# Reading barstar's acidic patch, one substitution at a time

The most distinctive feature of this site is an aspartate in the middle of an acidic stretch, facing two neighbouring arginines from the antibody. The target is barstar, a bacterial protein best known as the inhibitor of the ribonuclease barnase. The binder is an antibody Fv, with a heavy chain (HC) and a light chain (LC).

Target, barstar: MTNGSVPFKQVAIDASEIRDWPSFHAVFAKAFGFPDFYGRNMDAWIDSMTDLDDPSAGMSKVHSPPDGIVLVKVLNAKAFSKRCPEQYRALNDCSAFVNWRRLEQGSAPVLALSYHE

Starting binder, HC and LC: VH: DVQLQESGPSLVKPSQTLSLTCSVTGDVKKVYGASWIRKFPGNRLEYMGFVLYGGTSGYNPSLKSRISITRDTSKNQYYLDLNSVTTEDTATYYCANRRLTYWGQGTLVTVSA VL: DIVLTQSPATLSVTPGNSVSLSCRASQSVGAYLHWYQQKSHESPRLLIKYASKRLSGIPSRFSGSGSGTDFTLSINSVETEDFGMYFCQQVYIFPSTFGGGTKLEIK

Predicted starting complex, target first:
């Protein structure tokens, strides 16, 4: 029994490199290829993630496939959640908000998180 | 269940600034940022630029020195300013959501001396 | 900028017949191409996203195909409400660009 019909792109986030808000944004900006004008706050993060299915938006170099998702593999997640509870909570909450905002616009969800200890 | 509506002058003189407002009503949560598109006489469409809900904007390079797109989230309004217009800026101007699934009805702006 | 060339510029058809509209890109855009309809005195309406994905509420007589540089919008059994302008749009590279349009008119 499988559910492999949803196309996806994987992105690995080594959360051991995240120690504070500046490193959170640096790690994500590098992994996703956010542009130089990326605002390095969670409003900017939400905006960048909301358009992952539109390469012409210019907000990211990583894109979901059409009708697909980006699977964010968060490595070292257990230590990250204890070390950086604020950033961990924001990652969870803002990922859910991106998907909710897309659903409100009649679009499919675009993000999934996979936590790896 | 969401409506976008352009407003502003229908006639602008050359060298002036064209200023338009996009007002969002109804289910405003369906619009998280806006795009401006114009349609020239002869049916050519041009993507002018966008502003995201968080305030980040991006502009078509052909317009970058003349264009500003901004927003006021408390009013659910998005704004287009186009400086130093010429008769070649005569077009119907549309605002739309970021995904171009909701469009305003458009407003014709004529640039004429 | 990526140039999209639509052909024919005008297509005359009797209701009930089927038509195909062409969009050709100056470079590959993969599947990142959308189709819009614009009727007289109306704003554009998104029909097809990602070359072939029809939006909810769009009649099944509309379909899209193609990838890379060559794309087709097909309308099986054209109805009177289908007459108007049709535009393709690439969403692969900023700035997004549109084709010049095909006018679908009654024969």
């Amino acid at each position: 029994m499988t559910n492999g019909s949803v196309p996806f792109k994987q992105v690995a986030i080594d959360a051991s490199e995240i120690r504070d808000w500046p490193s959170f944004h640096a790690v994500f900006a590098k992994a996703f290829g956010f542009p130089d004008f990326y605002g390095r706050n969670m409003d900017a993060w939400i905006d960048s993630m909301t358009d992952l299915d539109d390469p012409s938006a210019g907000m990211s170099k990583v894109h979901s496939p059409p009708d697909g998702i980006v699977l964010v593999k968060v490595l070292n997640a257990k230590a990250f959640s204890k070390r950086c509870p604020e950033q961990y909570r924001a990652l969870n909450d803002c990922s859910a908000f991106v998907n909710w905002r897309r659903l409100e616009q009649g679009s499919a969800p675009v993000l999934a998180l996979s936590y790896h200890e | 269940d969401v409506q976008l509506q352009e407003s502003g002058p229908s006639l602008v003189k050359p060298s002036q600034t064209l200023s338009l407002t996009c007002s969002v009503t109804g289910d405003v949560k369906k619009v998280y940022g806006a795009s401006w598109i114009r349609k020239f006489p002869g049916n050519r469409l041009e993507y002018m630029g966008f502003v995201l809900y968080g305030g980040t904007s991006g502009y078509n390079p052909s317009l970058k020195s003349r264009i500003s797109i901004t927003r006021d989230t408390s009013k659910n309004q998005y704004y287009l300013d186009l400086n130093s217009v010429t008769t070649e800026d005569t077009a119907t101007y549309y605002c739309a959501n970021r995904r171009l699934t909701y469009w305003g009805q458009g407003t014709l702006v004529t640039v004429s001396a | 900028d990526i140039v999209l060339t639509q052909s024919p510029a005008t297509l005359s058809v009797t209701p009930g017949n089927s038509v195909s509209l062409s969009c050709r890109a100056s470079q590959s855009v993969g599947a990142y191409l959308h189709w819009y309809q614009q009727k007289s005195h109306e704003s554009p309406r998104l029909l097809i996203k990602y070359a072939s994905k029809r939006l909810s509420g769009i009649p099944s007589r509309f379909s899209g195909s193609g990838s890379g540089t060559d794309f087709t919008l097909s309308i099986n059994s054209v109805e009177t409400e289908d007459f108007g302008m049709y535009f393709c749009q690439q969403v692969y590279i900023f700035p997004s660009t549109f084709g010049g349009g095909t006018k679908l008119e009654i024969k």

That aspartate is barstar's D51, with D53 and D54 close by. In the starting model, HC R98 and R99 both form salt bridges with D51, and R99 also reaches D53. Elsewhere, LC K53 pairs with target D67, while HC CDR1 lies near R101, E104 and Q105 of barstar. Residues are numbered sequentially along each chain.

No binding was measured here: the structures and the outcomes are all computed. Each step alters the current lead, the best design so far.

## LC K53R

With K53R in CDR-L2, does the binder become less sticky toward barstar? No, the prediction is equally sticky, and the current lead stays as it was. K53 packs on target D67 and forms a salt bridge with it, and R53 does both as well. The likely reason is simple: one positive side chain replaces another opposite the same negative charge.

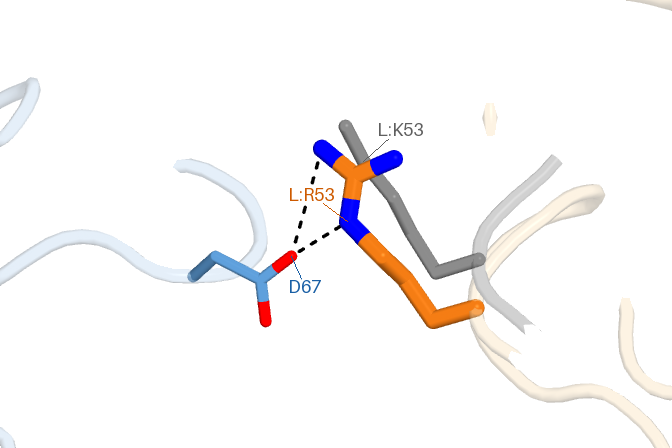
LC K53R beside target D67, with the old side chain in gray, the new one in orange and the target in blue. Throughout, dashed lines are the polar contacts of just the one model drawn; some don't hold up in repeat predictions, and the text doesn't count them.

## HC K30L + LC V91T

How does this pair, one substitution in CDR-H1 and one in CDR-L3, affect how well the binder recognises barstar? Predicted recognition suffers badly, and neither is kept. In the lead, HC K30 only grazes target E104 and Q105, while LC V91 shares a backbone-to-backbone hydrogen bond with S56. The model finds no reliable placement for the new pair, so its contacts can't explain the drop. Losing a positive charge near E104 may contribute, but the two effects can't be separated.

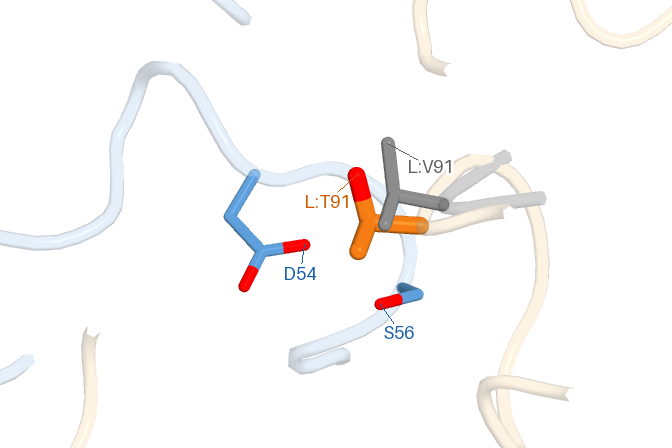
LC V91T, with target D54 and S56.

## LC I93Y

Does I93Y, in CDR-L3, improve binding to barstar? No, it is predicted to be roughly neutral, so I93 remains. The isoleucine makes only marginal contact with target S56, and so does the tyrosine. A bigger aromatic ring probably adds little where it finds no new partner.

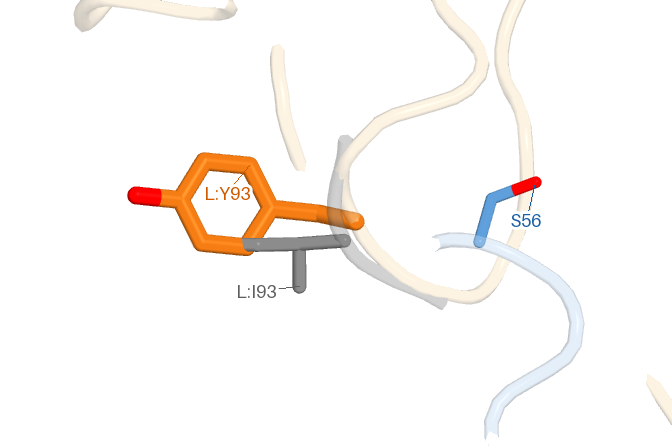
LC I93Y, with target S56.

## HC R99Y + LC V91K

Is this pair, in CDR-H3 and CDR-L3, bad news for the binder? Yes, binding is predicted to be worse, and the current lead is unchanged. R99 forms salt bridges with target D51 and D53 and hydrogen-bonds to the backbone of T50. Y99 instead hydrogen-bonds to R102 and packs on Q105. LC K91 gains a salt bridge with D54 and keeps the backbone bond to S56. The lost positive charge at HC 99 is a plausible cause, though the pair was never split.

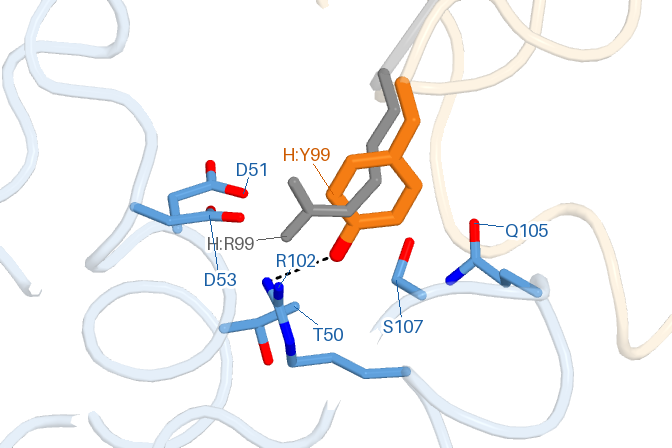
HC R99Y, with target T50, D51, D53, R102, Q105 and S107.

## HC G58N

With G58N in CDR-H2, does the binder become less sticky? No, it is predicted to become stickier, and N58 is carried forward. G58 has no steady contact with barstar. N58 packs on target F37, and its side chain hydrogen-bonds to the backbone of A57. Nearby, HC F50 now packs on A57 and M59, and the backbone of HC G55 hydrogen-bonds to D47. A polar side chain where there was none probably accounts for much of the gain.

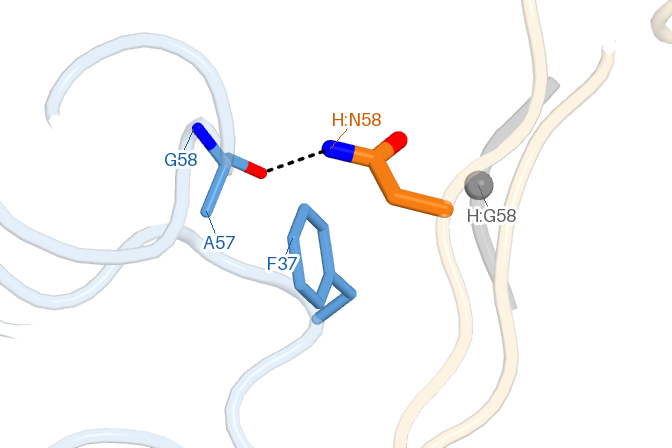
HC G58N, with target F37, A57 and G58.

## HC Y32W + LC Y50H

What does this pair, in CDR-H1 and CDR-L2, do to recognition of barstar? It is predicted to look essentially the same, so both tyrosines stay. W32 keeps Y32's packing on target T50, R101 and Q105 and adds R102. On the light chain, H50 loses Y50's hydrogen bond to the backbone of D53 and merely brushes P66, while K53 stops packing on D67. Gains and losses may cancel, but the pair can't show that.

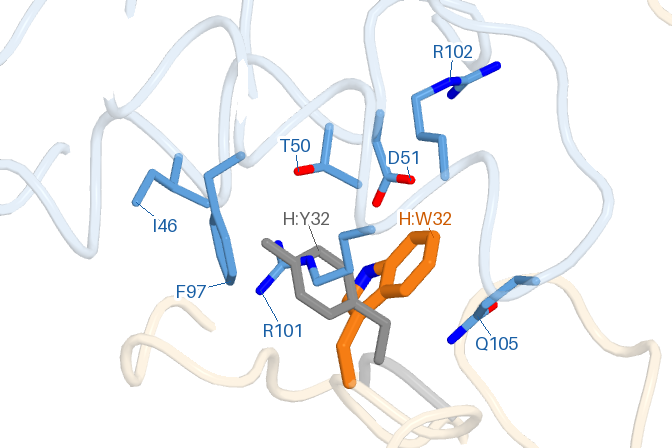
HC Y32W, with target I46, T50, D51, F97, R101, R102 and Q105.

## HC G54L

Does G54L, in CDR-H2, improve binding? No, the model calls it roughly neutral, and G54 stays in the lead. The glycine's backbone hydrogen-bonds to target D47. L54 packs on D43, I46 and D47, but that backbone bond is no longer seen, and HC T56 loses its packing on F37. The added greasy contact may be offset by these losses.

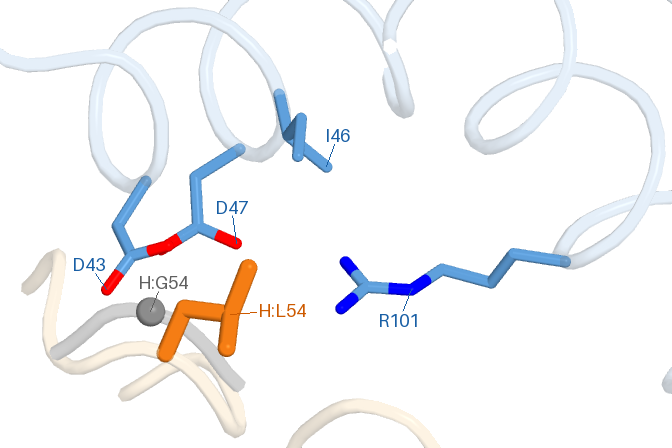
HC G54L, with target D43, I46, D47 and R101.

## HC R99K + LC I93A

Is this pair, in CDR-H3 and CDR-L3, bad news for binding? No, it is predicted to be good news, and both substitutions join the current lead. K99 keeps R99's salt bridge with target D53 and still sits near the like-charged R102. LC A93 touches P55 and S56 only lightly, much as I93 touched S56. The contacts hardly change, so they don't explain the gain or say which substitution matters.

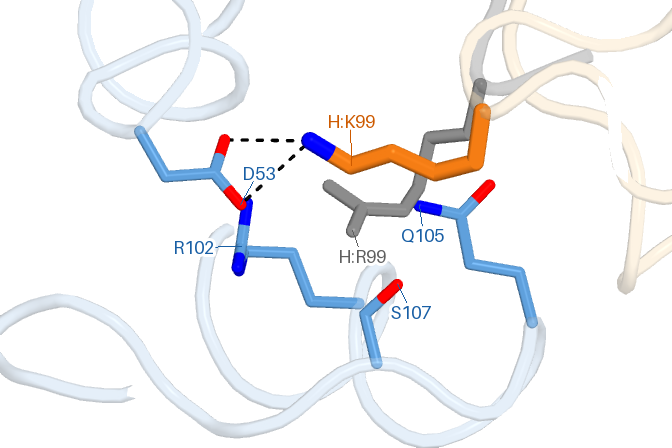
HC R99K, with target D53, R102, Q105 and S107.

## HC F50I + LC V91A

With this pair, in CDR-H2 and CDR-L3, does the binder become less sticky? Yes, it is predicted to be less sticky, and the current lead holds. F50 packs on target A57 and M59, whereas I50 only skims M59. LC A91 keeps the backbone bond to S56. HC R98 also loses its salt bridge with D54, and LC Y50 its packing on P66. Losing the aromatic ring at HC 50 is a reasonable suspect, but not an isolated one.

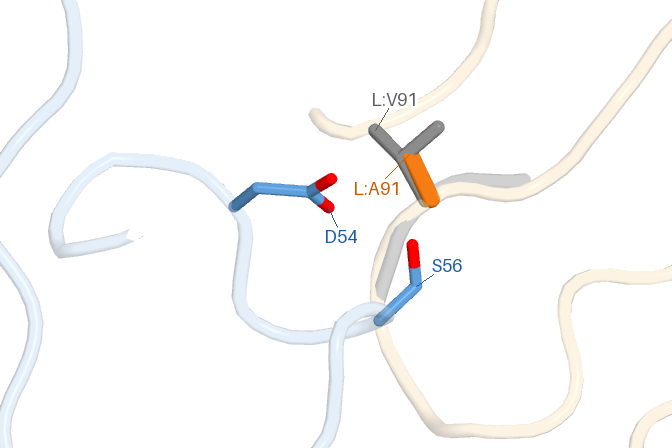
LC V91A, with target D54 and S56.

## HC Y32Q + HC G54L

How does this pair, in CDR-H1 and CDR-H2, affect recognition? Predicted recognition improves, and both are carried forward. Y32 packs on target T50, R101 and Q105 and hydrogen-bonds to D51. Q32 gives up the D51 bond but hydrogen-bonds to R101, at both its side chain and its backbone. L54 packs on D43, I46 and D47, this time keeping the backbone bond to D47. G54L was neutral alone in an earlier lead, so Q32's polar contacts may matter, or the combination may.

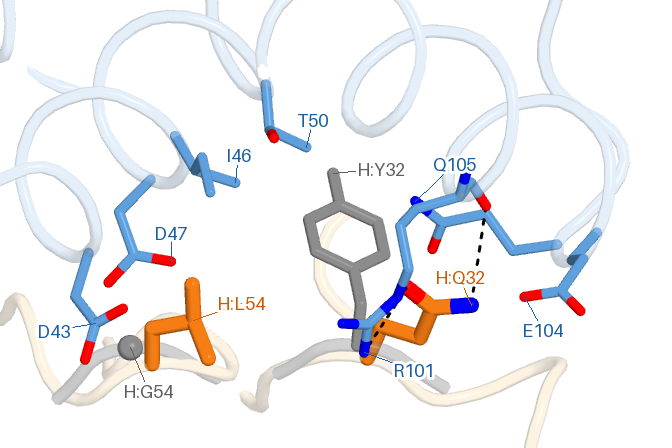
HC Y32Q and G54L, with target D43, I46, D47, T50, R101, E104 and Q105.

## HC K29V + HC R98S

Does this pair, in CDR-H1 and CDR-H3, improve binding? No, it is predicted to make binding far worse, and the lead stands. K29 and V29 both graze target E104 and Q105. R98, however, forms salt bridges with D51 and D54, and S98 has no steady contact at all. Removing a positive charge that faces two aspartates is the likeliest reason, although this step alone doesn't prove it.

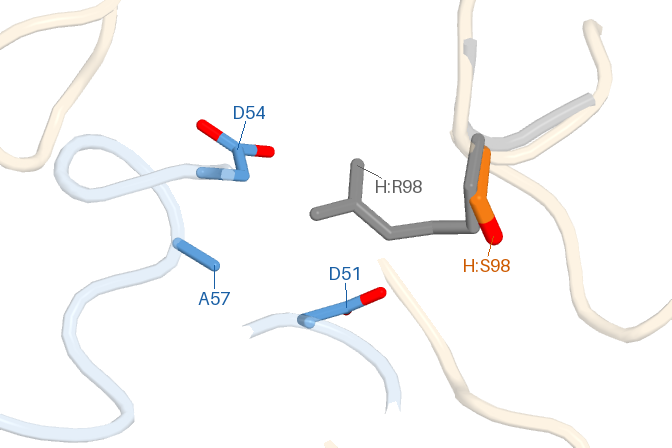
HC R98S, with target D51, D54 and A57.

## LC V91F

Is V91F, in CDR-L3, bad news for the binder? Neither good nor bad, by prediction, and V91 stays. Both residues keep the backbone-to-backbone hydrogen bond with target S56. Since the backbone makes that contact, the side chain's size probably matters less here.

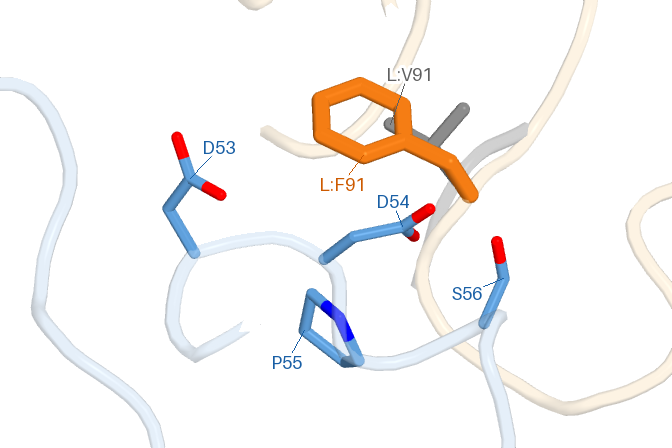
LC V91F, with target D53, D54, P55 and S56.

## HC K29V + LC A93Q

With this pair, in CDR-H1 and CDR-L3, does the binder become less sticky? No, it is predicted to be equally sticky, and the current lead is kept. V29 still grazes target E104 and Q105, and Q93 still touches P55 and S56 lightly, like the residues they replace. Such peripheral contacts probably carry little weight. K29V being tolerated here also strengthens the case that R98S did the damage two steps ago.

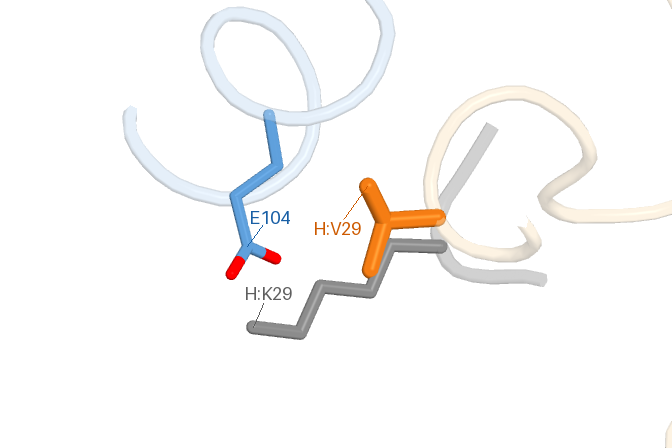
HC K29V, with target E104.

## HC K29H + HC F50W

What does this pair, in CDR-H1 and CDR-H2, do to recognition? It is predicted to suffer badly, so neither is adopted. H29 packs on target E104, and W50 packs on A57 and M59 just as F50 does. The listed contacts don't explain the fall. Tryptophan's extra bulk may fit poorly, but that is a guess.

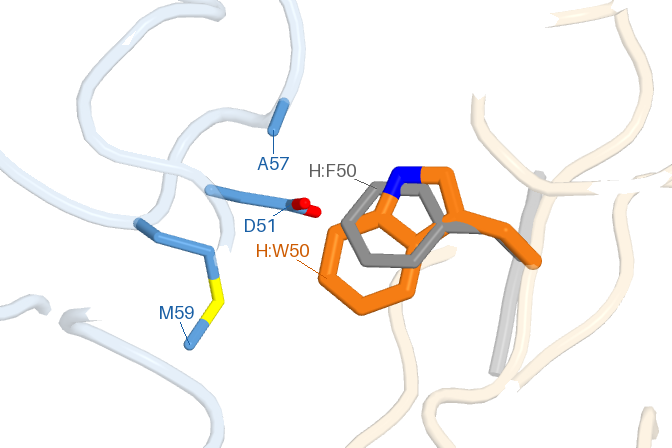
HC F50W, with target D51, A57 and M59.

## HC Q32W + LC K53H

Does this pair, in CDR-H1 and CDR-L2, improve binding? No, it is predicted to make it worse, and the current lead remains. W32 packs on target T50, F97, R101 and Q105 but loses Q32's hydrogen bonds to R101. LC H53 swaps K53's salt bridge with D67 for a hydrogen bond. Lost polar contacts on either chain could be responsible.

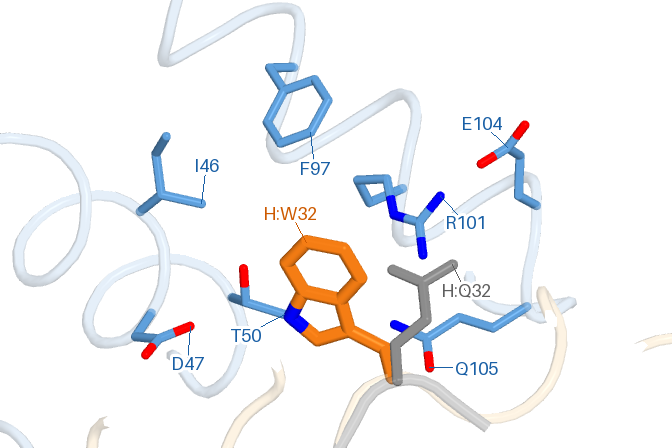
HC Q32W, with target I46, D47, T50, F97, R101, E104 and Q105.

## LC Y92D + LC F94P

Is this pair, both in CDR-L3, bad news for binding? Neither good nor bad, the model predicts, and the lead is unchanged. Y92 and D92 both just touch target P55 and S56. F94 packs on S56, A57 and G58, and P94 keeps all but A57. The largely preserved contacts fit a neutral result.

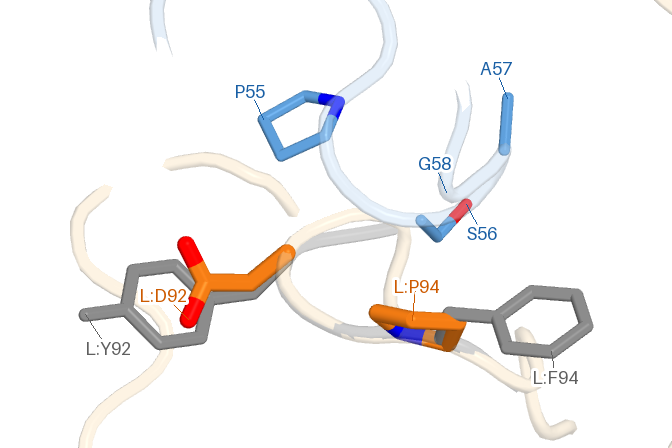
LC Y92D and F94P, with target P55, S56, A57 and G58.

## The final design

The best design is the one reached with HC Y32Q + G54L. It also carries HC G58N, HC R99K and LC I93A, and its predicted binding is far stronger than that of the start.

Final binder, HC and LC: VH: DVQLQESGPSLVKPSQTLSLTCSVTGDVKKVQGASWIRKFPGNRLEYMGFVLYLGTSNYNPSLKSRISITRDTSKNQYYLDLNSVTTEDTATYYCANRKLTYWGQGTLVTVSA VL: DIVLTQSPATLSVTPGNSVSLSCRASQSVGAYLHWYQQKSHESPRLLIKYASKRLSGIPSRFSGSGSGTDFTLSINSVETEDFGMYFCQQVYAFPSTFGGGTKLEIK

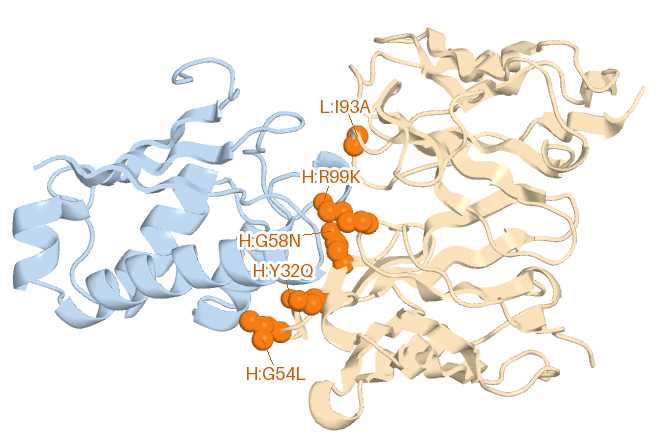
The whole final complex, with barstar in pale blue, the binder in pale orange and the side chains that differ from the start as orange spheres.

## What this target wants from a binder

The predictions favor positive charge facing barstar's aspartates. Arginine at HC 98, opposite D51 and D54, looks most important. At HC 99, lysine or arginine keeps a salt bridge with D53, while tyrosine appeared only in a losing pair. At LC 53, lysine and arginine serve equally well against D67, and histidine is doubtful.

CDR-H2 carries much of the rest. HC 58 favors asparagine, the clearest single gain, for its reach to F37 and A57. HC 50 seems to want phenylalanine against A57 and M59, since isoleucine and tryptophan both came in losing pairs. Leucine at HC 54 is neutral alone but part of a winning pair. At HC 32, glutamine suits R101, though its benefit was never isolated.

Other positions are more forgiving. LC 93 accepts varied side chains with light contact, and LC 91 tolerates phenylalanine while its backbone holds S56. The main things to avoid are stripping positive charge from CDR-H3, altering the phenylalanine at HC 50, and counting on sheer side-chain size to raise predicted affinity.